The target is the small CPxCG-related zinc finger protein.

Target sequence: MNDCDECRDIVQGQAGAQGHARLISLGDVRSLAVVKGRARQEAFVCSTCAAEWDYIHATRGERAGWFRQ

Starting binder: SREASLRRFIRALRKHHVRQGMIATGMSRRAVEAVWDDVVARHLREFRHRALTSGSMDDALARIHARVARLFDRELRERNQ

Predicted complex (target, then binder):
Amino acid sequence: MNDCDECRDIVQGQAGAQGHARLISLGDVRSLAVVKGRARQEAFVCSTCAAEWDYIHATRGERAGWFRQ
Amino acid sequence: SREASLRRFIRALRKHHVRQGMIATGMSRRAVEAVWDDVVARHLREFRHRALTSGSMDDALARIHARVARLFDRELRERNQ
């Protein structure tokens, strides 16, 4: 896949890490299994390269920040 | 090209919204995909026009997303009544 430079520069798995201006939010990701206290997960697509990203809105923990789909 | 970018964008939107639609309604993947594809097909001329004539491709894509998401959600609700 041809991720753009801005996507390649995203720091993955780090709470509060910056995305970039070309990411378009697709909205929240829901799952079939509802887990109480589960961090909000938001899907994005890059308008430049169409890379698909998730952002997990946790302040700490293993699963916080940006994740490439 | 702007048209190629639009196509890649709609393909990426499809995956996300089909999954969310399946979760929201309990409909099969095939049924939800059909709804998405129909909505896109019915409005493709509008989307292409926005993408080709906008001064900002980013603005065009964001507006197209908002529009298609609203149309898709409405169609799913009508189907699932």
């Amino acid at each position: 896949m041809n991720d753009c430079d801005e996507c390649r520069d995203i720091v993955q798995g780090q709470a509060g890490a910056q995305g970039h201006a070309r990411l378009i939010s697709l909205g929240d990701v829901r799952s079939l299994a509802v887990v109480k206290g589960r961090a909000r997960q938001e899907a994005f697509v890059c308008s430049t390269c169409a890379a698909e990203w998730d952002y997990i809105h946790a302040t700490r923990g293993e699963r916080a920040g940006w994740f490439r789909q | 090209s702007r048209e190629a970018s639009l196509r890649r964008f709609i393909r990426a939107l499809r995956k996300h919204h089909v999954r969310q639609g399946m979760i929201a309604t309990g409909m099969s993947r095939r049924a939800v995909e059909a709804v998405w594809d129909d909505v896109v097909a019915r409005h493709l001329r509008e989307f292409r026009h926005r993408a080709l004539t906008s001064g900002s491709m980013d603005d065009a894509l964001a507006r197209i997303h908002a529009r298609v998401a609203r149309l898709f959600d409405r169609e799913l609700r009508e189907r699932n009544q």

All structures and binding changes here are predicted and scored by computer, not measured in the lab.

Round 1 replaces K with R at position 15, in the binder's first helix. The variant is a far better predicted binder than the start and becomes the reference. K15 forms a salt bridge with target E52 and a hydrogen bond to target Q69. R15 keeps the salt bridge and lies against Q69, while binder A12 gains contact with target A50. Arginine's flat, charged end is well suited to pairing with a carboxylate, but these modest shifts do not explain so large a gain.

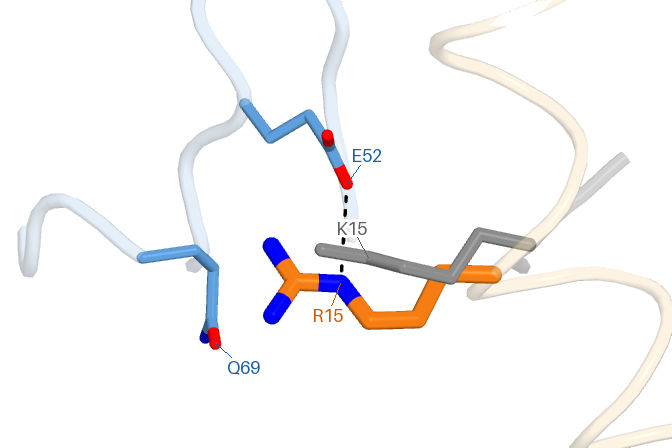
K to R at position 15 beside target E52 and Q69, with the old side chain gray, the new one orange and target residues blue. The close-ups each come from a single predicted structure, whose polar contacts are dashed; the description keeps to bonds found in a majority of the models.

Round 2 tries L to P at position 13, and the modelled interface deteriorates sharply. L13 rests against target L26, whereas the proline variant cannot be placed reliably on the target. Proline lacks the backbone NH that a helix needs, so it probably distorts the first helix as well as removing a hydrophobic contact. L13 stays.

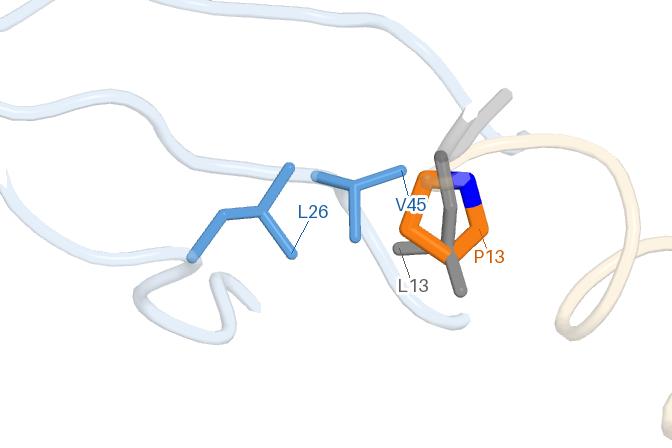
L to P at position 13, with target L26 and V45.

Round 3 combines R to K at position 15 with H to I at position 65. The pair is far inferior to the reference by the score and is dropped. K15 only grazes target E52 and Q69, without the salt bridge. In the third helix, I65 keeps the histidine's contact with target L26 and adds target I24. Binder F9 shifts from target I24 to S47, and binder A12 loses target V45. The first helix seems to sit differently, but neither replacement can be blamed alone.

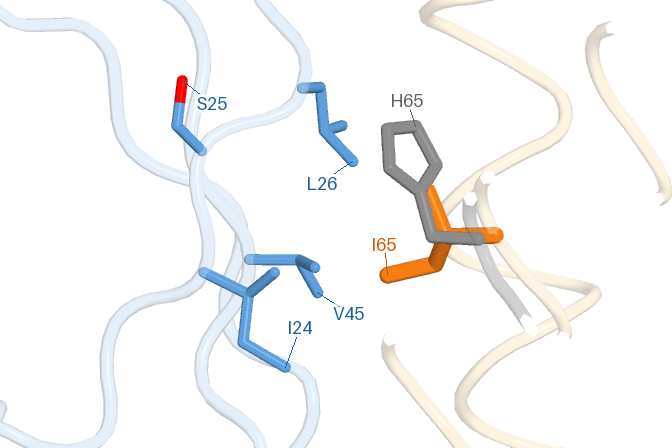
H to I at position 65, with target I24, S25, L26 and V45.

In round 4, F to L at position 9 is predicted to impair binding severely. F9, in the first helix, covers I24 and V45 on the target's strands, and with leucine no dependable binding arrangement emerges. Hydrophobicity alone appears insufficient here, perhaps because it takes the broad ring to span both residues. The reference keeps F9.

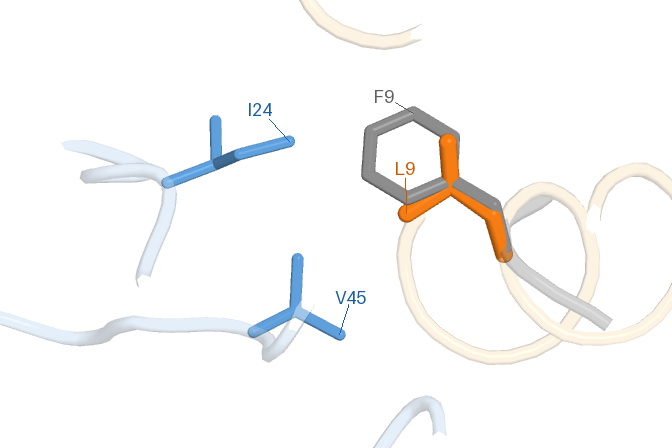
F to L at position 9, with target I24 and V45.

Round 5, R to L at position 8, gives a poorer predicted binder and is set aside. R8, in the first helix, makes only glancing contact with target T48 and A50, and L8 brushes A50 alone. Such marginal contacts do not account for the decline.

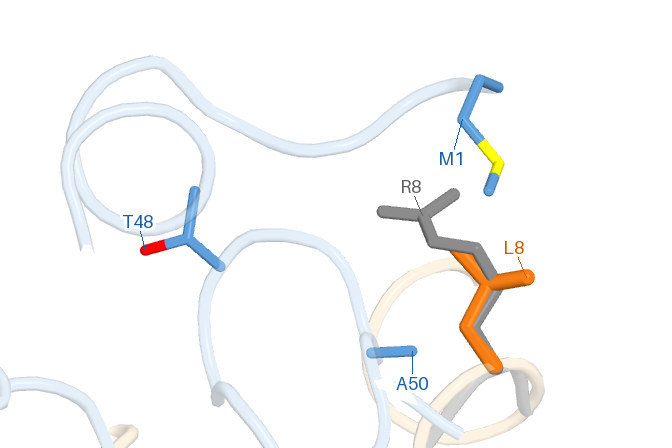
R to L at position 8, with target M1, T48 and A50.

Round 6 makes two replacements, L to W at position 44 and A to Y at position 62. The modelled interface improves, and both enter the reference. Binder position 44, in the second helix, has no persistent target contact with either side chain. In the third helix, A62 hardly reaches target I24, while Y62 packs against it. Binder L13 also gains target V45, and binder I23 loses target R30. Covering the hydrophobic I24 with a ring is a plausible source of the gain, though the two replacements are not tested separately.

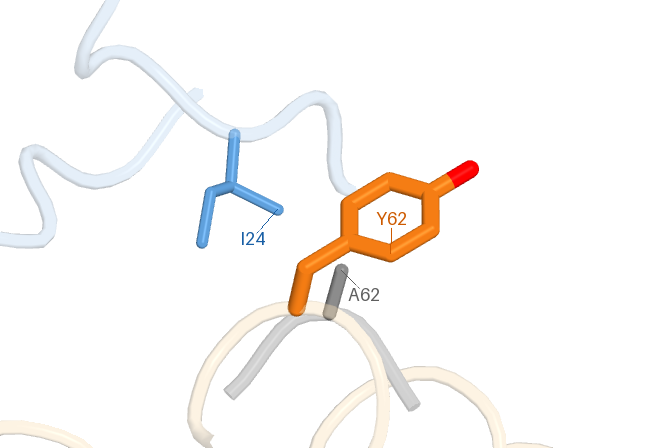
A to Y at position 62, with target I24.

Round 7 changes D to H at position 58, in the third helix. This is superior by the score and is carried forward. D58 lies against target R22, forms a salt bridge with it and hydrogen-bonds to target S47. H58 gives up the salt bridge but retains the hydrogen bond, and it packs against target R22, I24 and S47. The wider contact of a polar ring appears to outweigh the lost charge pair.

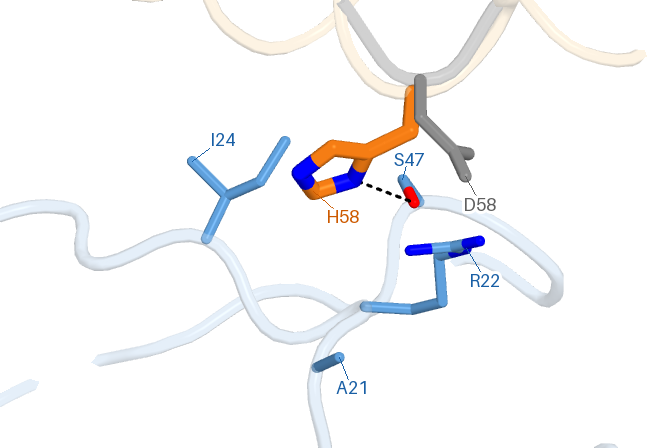
D to H at position 58, with target A21, R22, I24 and S47.

Round 8 tests R to K at position 15 alone. Predicted binding is essentially unchanged, and R15 stays. Lysine preserves the salt bridge with target E52 and hydrogen-bonds to target Q69, where arginine packs. The large gap between these residues in round 1 does not recur, which suggests that the advantage of arginine depends on the rest of the binder.

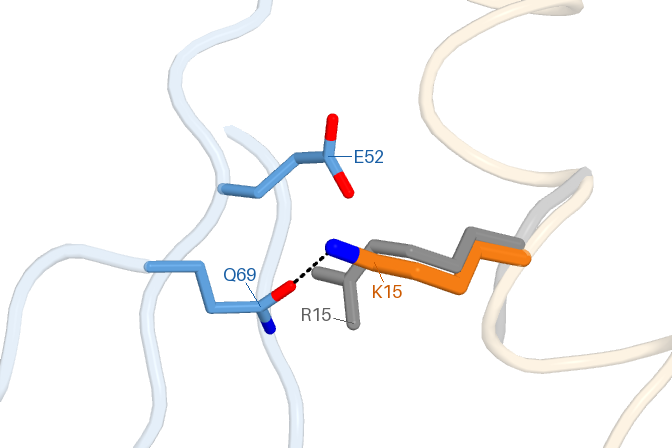
R to K at position 15, with target E52 and Q69.

With A to Y at position 12, round 9 yields a much poorer predicted binder. A12 fits against target V45, A50 and E52, but Y12 retains only A50. Other contacts along the first helix also go: binder L13 with target V45, binder R15 with target Q69, and binder H16 with target A43. The bulky ring probably props the helix away from the strands, where a methyl group allows close approach. A12 is retained.

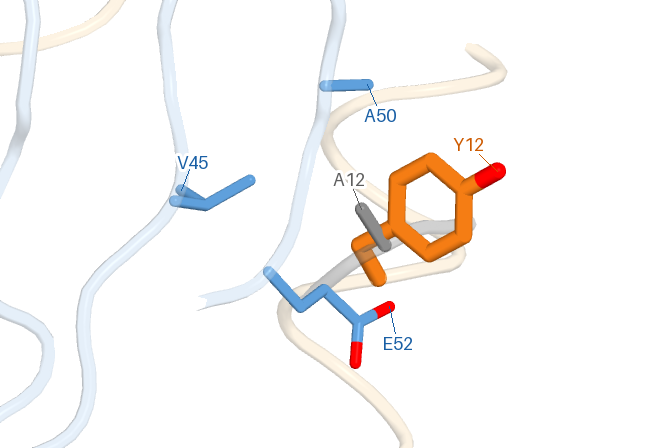
A to Y at position 12, with target V45, A50 and E52.

Round 10 introduces H to Y at position 16, in the first helix. By the score it is about level with the reference, which stands. H16 hydrogen-bonds to the backbone of target L26 and contacts target L26, V29 and A43. Y16 does all this, extends to target G27 and D28, and bonds to the D28 backbone. Binder R8 also reaches target M1, and binder R19 bonds to the backbone of target R30. There seems to be room for a larger ring, but the added contacts bring no predicted benefit.

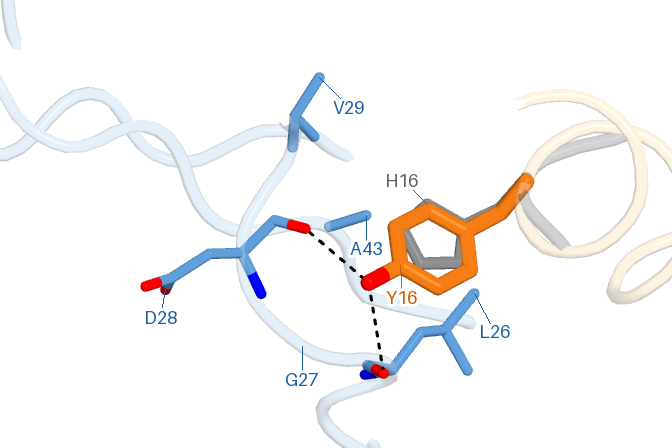
H to Y at position 16, with target L26, G27, D28, V29 and A43.

Round 11 pairs R to K at position 15 with H to F at position 16. The modelled interface neither improves nor deteriorates appreciably, and neither replacement is kept. K15 hydrogen-bonds to target Q69 but lacks the salt bridge to target E52. F16 loses the bond to the target L26 backbone, keeps the histidine's packing partners and adds target G27 and D28. Binder R19 again bonds to the target R30 backbone. The hydrogen bond from position 16 thus looks dispensable, at least in this combination with a ring in place.

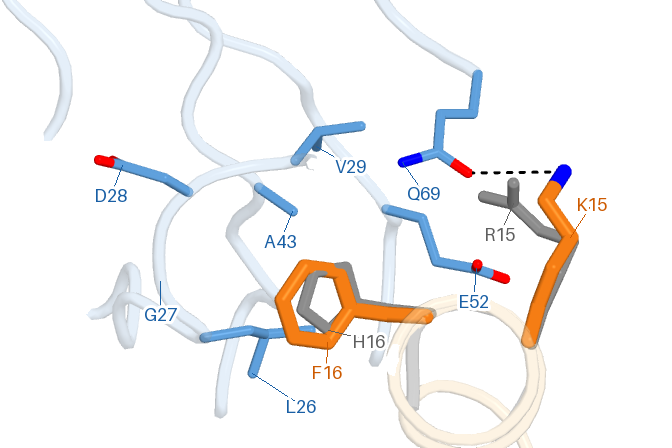
H to F at position 16 and R to K at position 15, with target L26 through V29, A43, E52 and Q69.

In round 12, R to S at position 8 makes little difference to predicted binding, so R8 remains. Arginine skims target A50, and serine skims target M1 and A50. The positive charge is apparently unnecessary, so its loss is an unlikely explanation for the result with leucine in round 5.

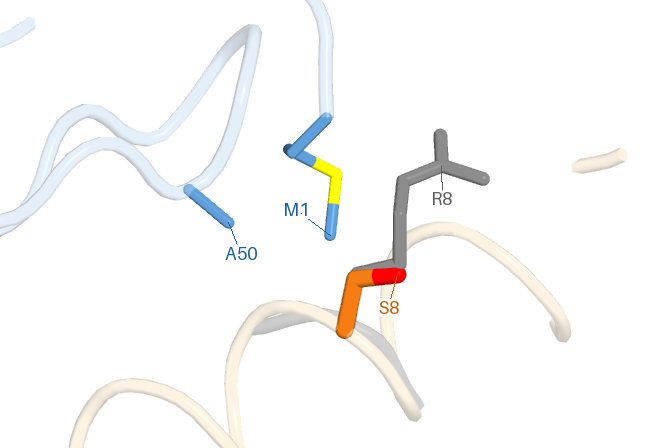
R to S at position 8, with target M1 and A50.

Round 13, Q to W at position 20, is inferior by the score and is not adopted. From the first helix, Q20 meets a target loop, resting on V29 and hydrogen-bonding to the R30 backbone. W20 instead bonds to the backbone of target D28 and leans on R30. Binder L13 loses target V45, and binder I23 loses target S31. The large indole may fit this loop less well than the slender amide and disturb the packing on either side.

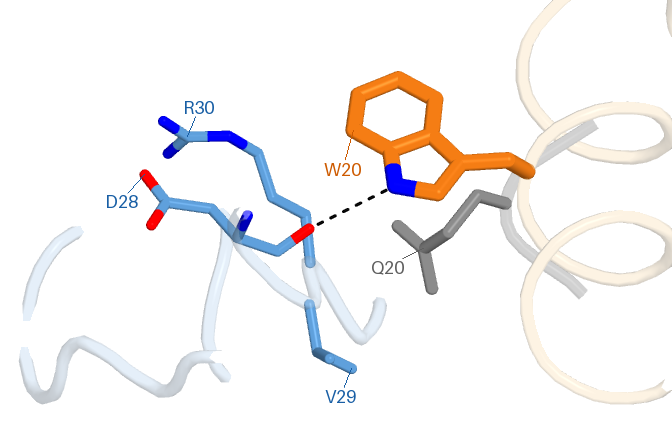
Q to W at position 20, with target D28, V29 and R30.

Round 14 reverses a charge with E to R at position 78. The variant is a comparable predicted binder, and the reference is unchanged. Neither side chain engages the target consistently from this end of the third helix. Binder R15 loses its contact with target Q69 at no evident cost.

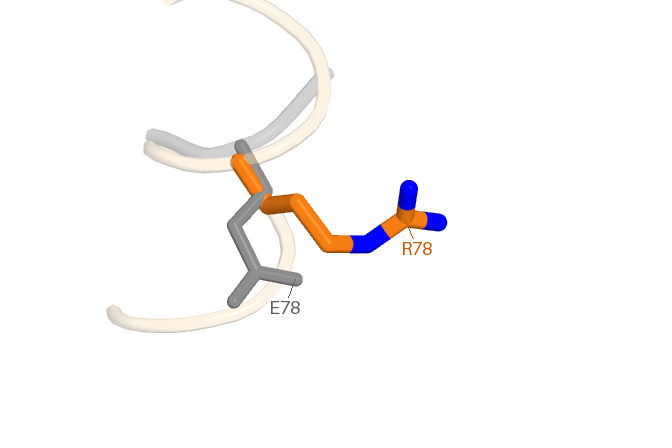
E to R at position 78, with no target residue near enough to be drawn.

Round 15 makes the replacement H to M at position 16, which is predicted to impair binding. M16 still contacts target L26, V29 and A43 but lacks the hydrogen bond to the L26 backbone. Binder Q20 gains packing against target R30, while binder I23 loses target S31. Since phenylalanine also lacks that bond and is tolerated in round 11, the missing flat, rigid ring is the likelier cause. H16 stays.

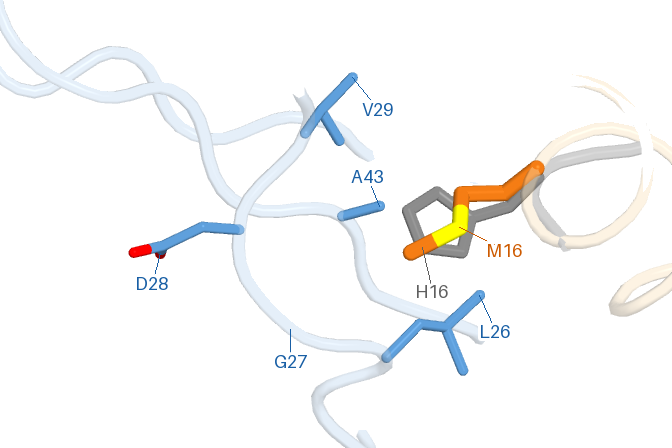
H to M at position 16, with target L26, G27, D28, V29 and A43.

In round 16, H to M at position 17 leaves the score about where it is. H17, in the first helix, only just reaches target L26, and M17 has no lasting contact. This position appears peripheral, unlike its neighbour, and the replacement is not kept.

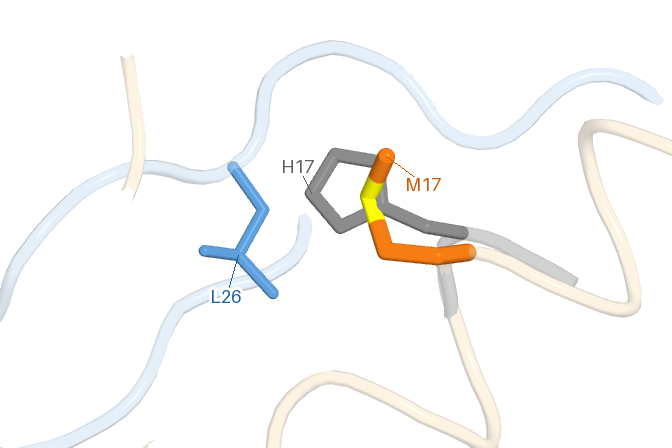
H to M at position 17, with target L26.

Round 17 tries F to S at position 9, and the modelled interface deteriorates greatly. The packing against target I24 and V45 disappears, leaving serine in faint contact with target A50. Binder A12 also loses target V45, and binder H65 loses target L26. Losses in both the first and third helices suggest that the ring helps seat the whole binding face. F9 remains.

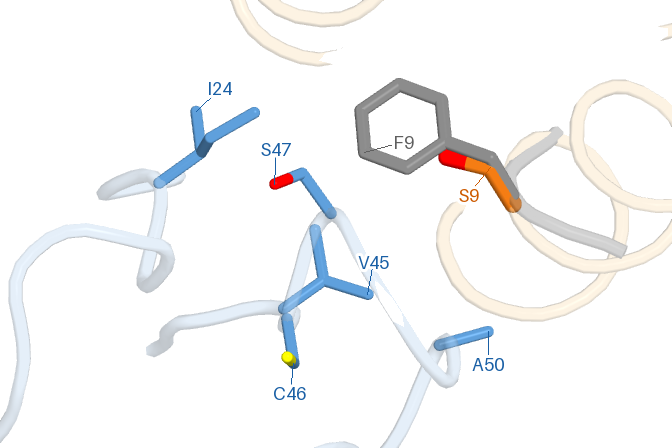
F to S at position 9, with target I24, V45, C46, S47 and A50.

Round 18, F to G at position 9, is far inferior by the score and is discarded. With no side chain, G9 gives up target I24 and V45 and finds no stable partner in their place. Glycine may also loosen the helix, but the common factor with leucine and serine is the absent aromatic ring.

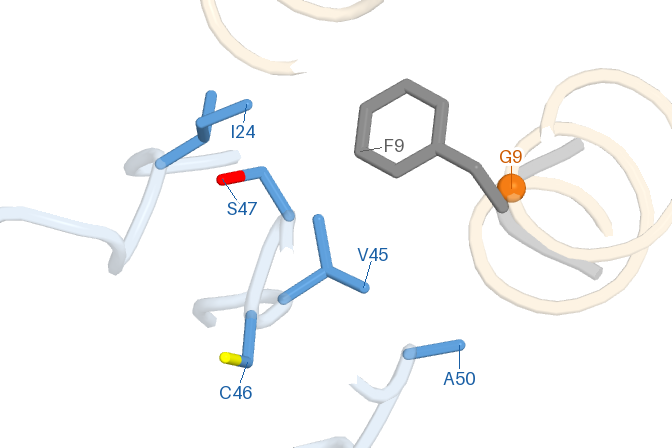
F to G at position 9, with target I24, V45, C46, S47 and A50.

Round 19 changes A to R at position 24 of the binder. Predicted binding holds steady, and the reference stays as it is. Neither residue makes sustained contact with the target from this part of the first helix, which probably explains why the added size and charge are tolerated.

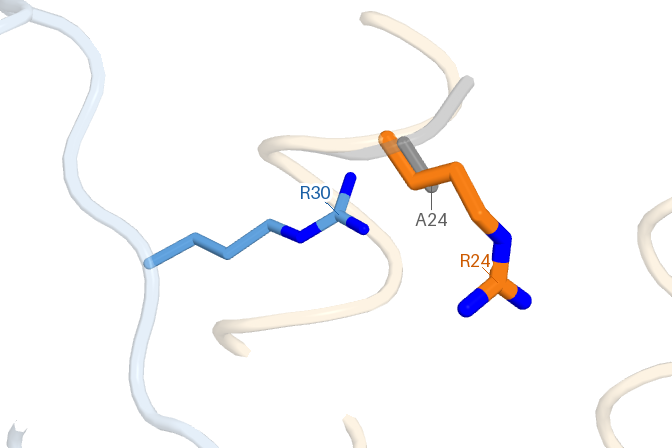
A to R at binder position 24, with target R30.

The best design overall is the reference from round 7, a far better predicted binder than the start, with a confidently modelled interface. It carries K to R at position 15, L to W at position 44, D to H at position 58 and A to Y at position 62.

Final binder: SREASLRRFIRALRRHHVRQGMIATGMSRRAVEAVWDDVVARHWREFRHRALTSGSMHDALYRIHARVARLFDRELRERNQ

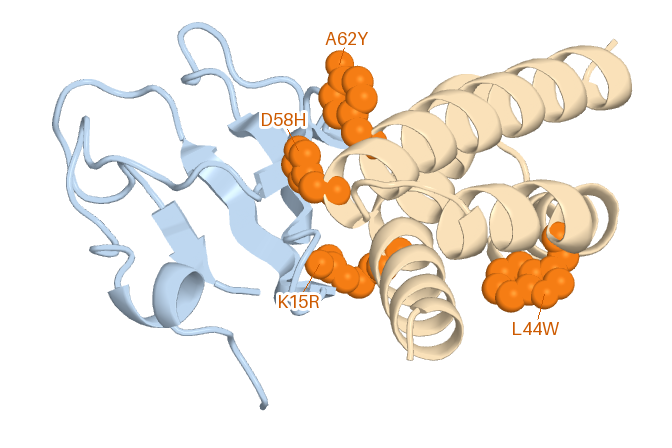
The whole final complex, with the target pale blue, the binder pale orange and the side chains that differ from the start as orange spheres.

The predictions favor a binder whose first and third helices cover the target's hydrophobic strand residues I24, L26 and V45. On the first helix, this means phenylalanine at position 9, a small residue at 12 and a helix-compatible hydrophobic residue such as leucine at 13. Position 15 suits a positive side chain facing target E52, with arginine matching or exceeding lysine. Position 16 suits an aromatic ring, with histidine, tyrosine and phenylalanine all tolerated. Binder Q20 and I23 extend the interface along the target loop from V29 to L32.

On the third helix, the predictions prefer histidine to aspartate at position 58, against target R22, I24 and S47. They also favor Y62 over target I24, although its evidence is shared with binder W44. Binder L61 and H65 complete this face, meeting target S47 and L26 respectively.

The replacements to avoid, by these predictions, are above all loss of the ring at binder position 9, bulk at 12 and proline at 13, followed by methionine at 16, tryptophan at 20 and leucine at 8. Those tried at binder positions 17, 24 and 78, at or beyond the edge of the interface, make little predicted difference.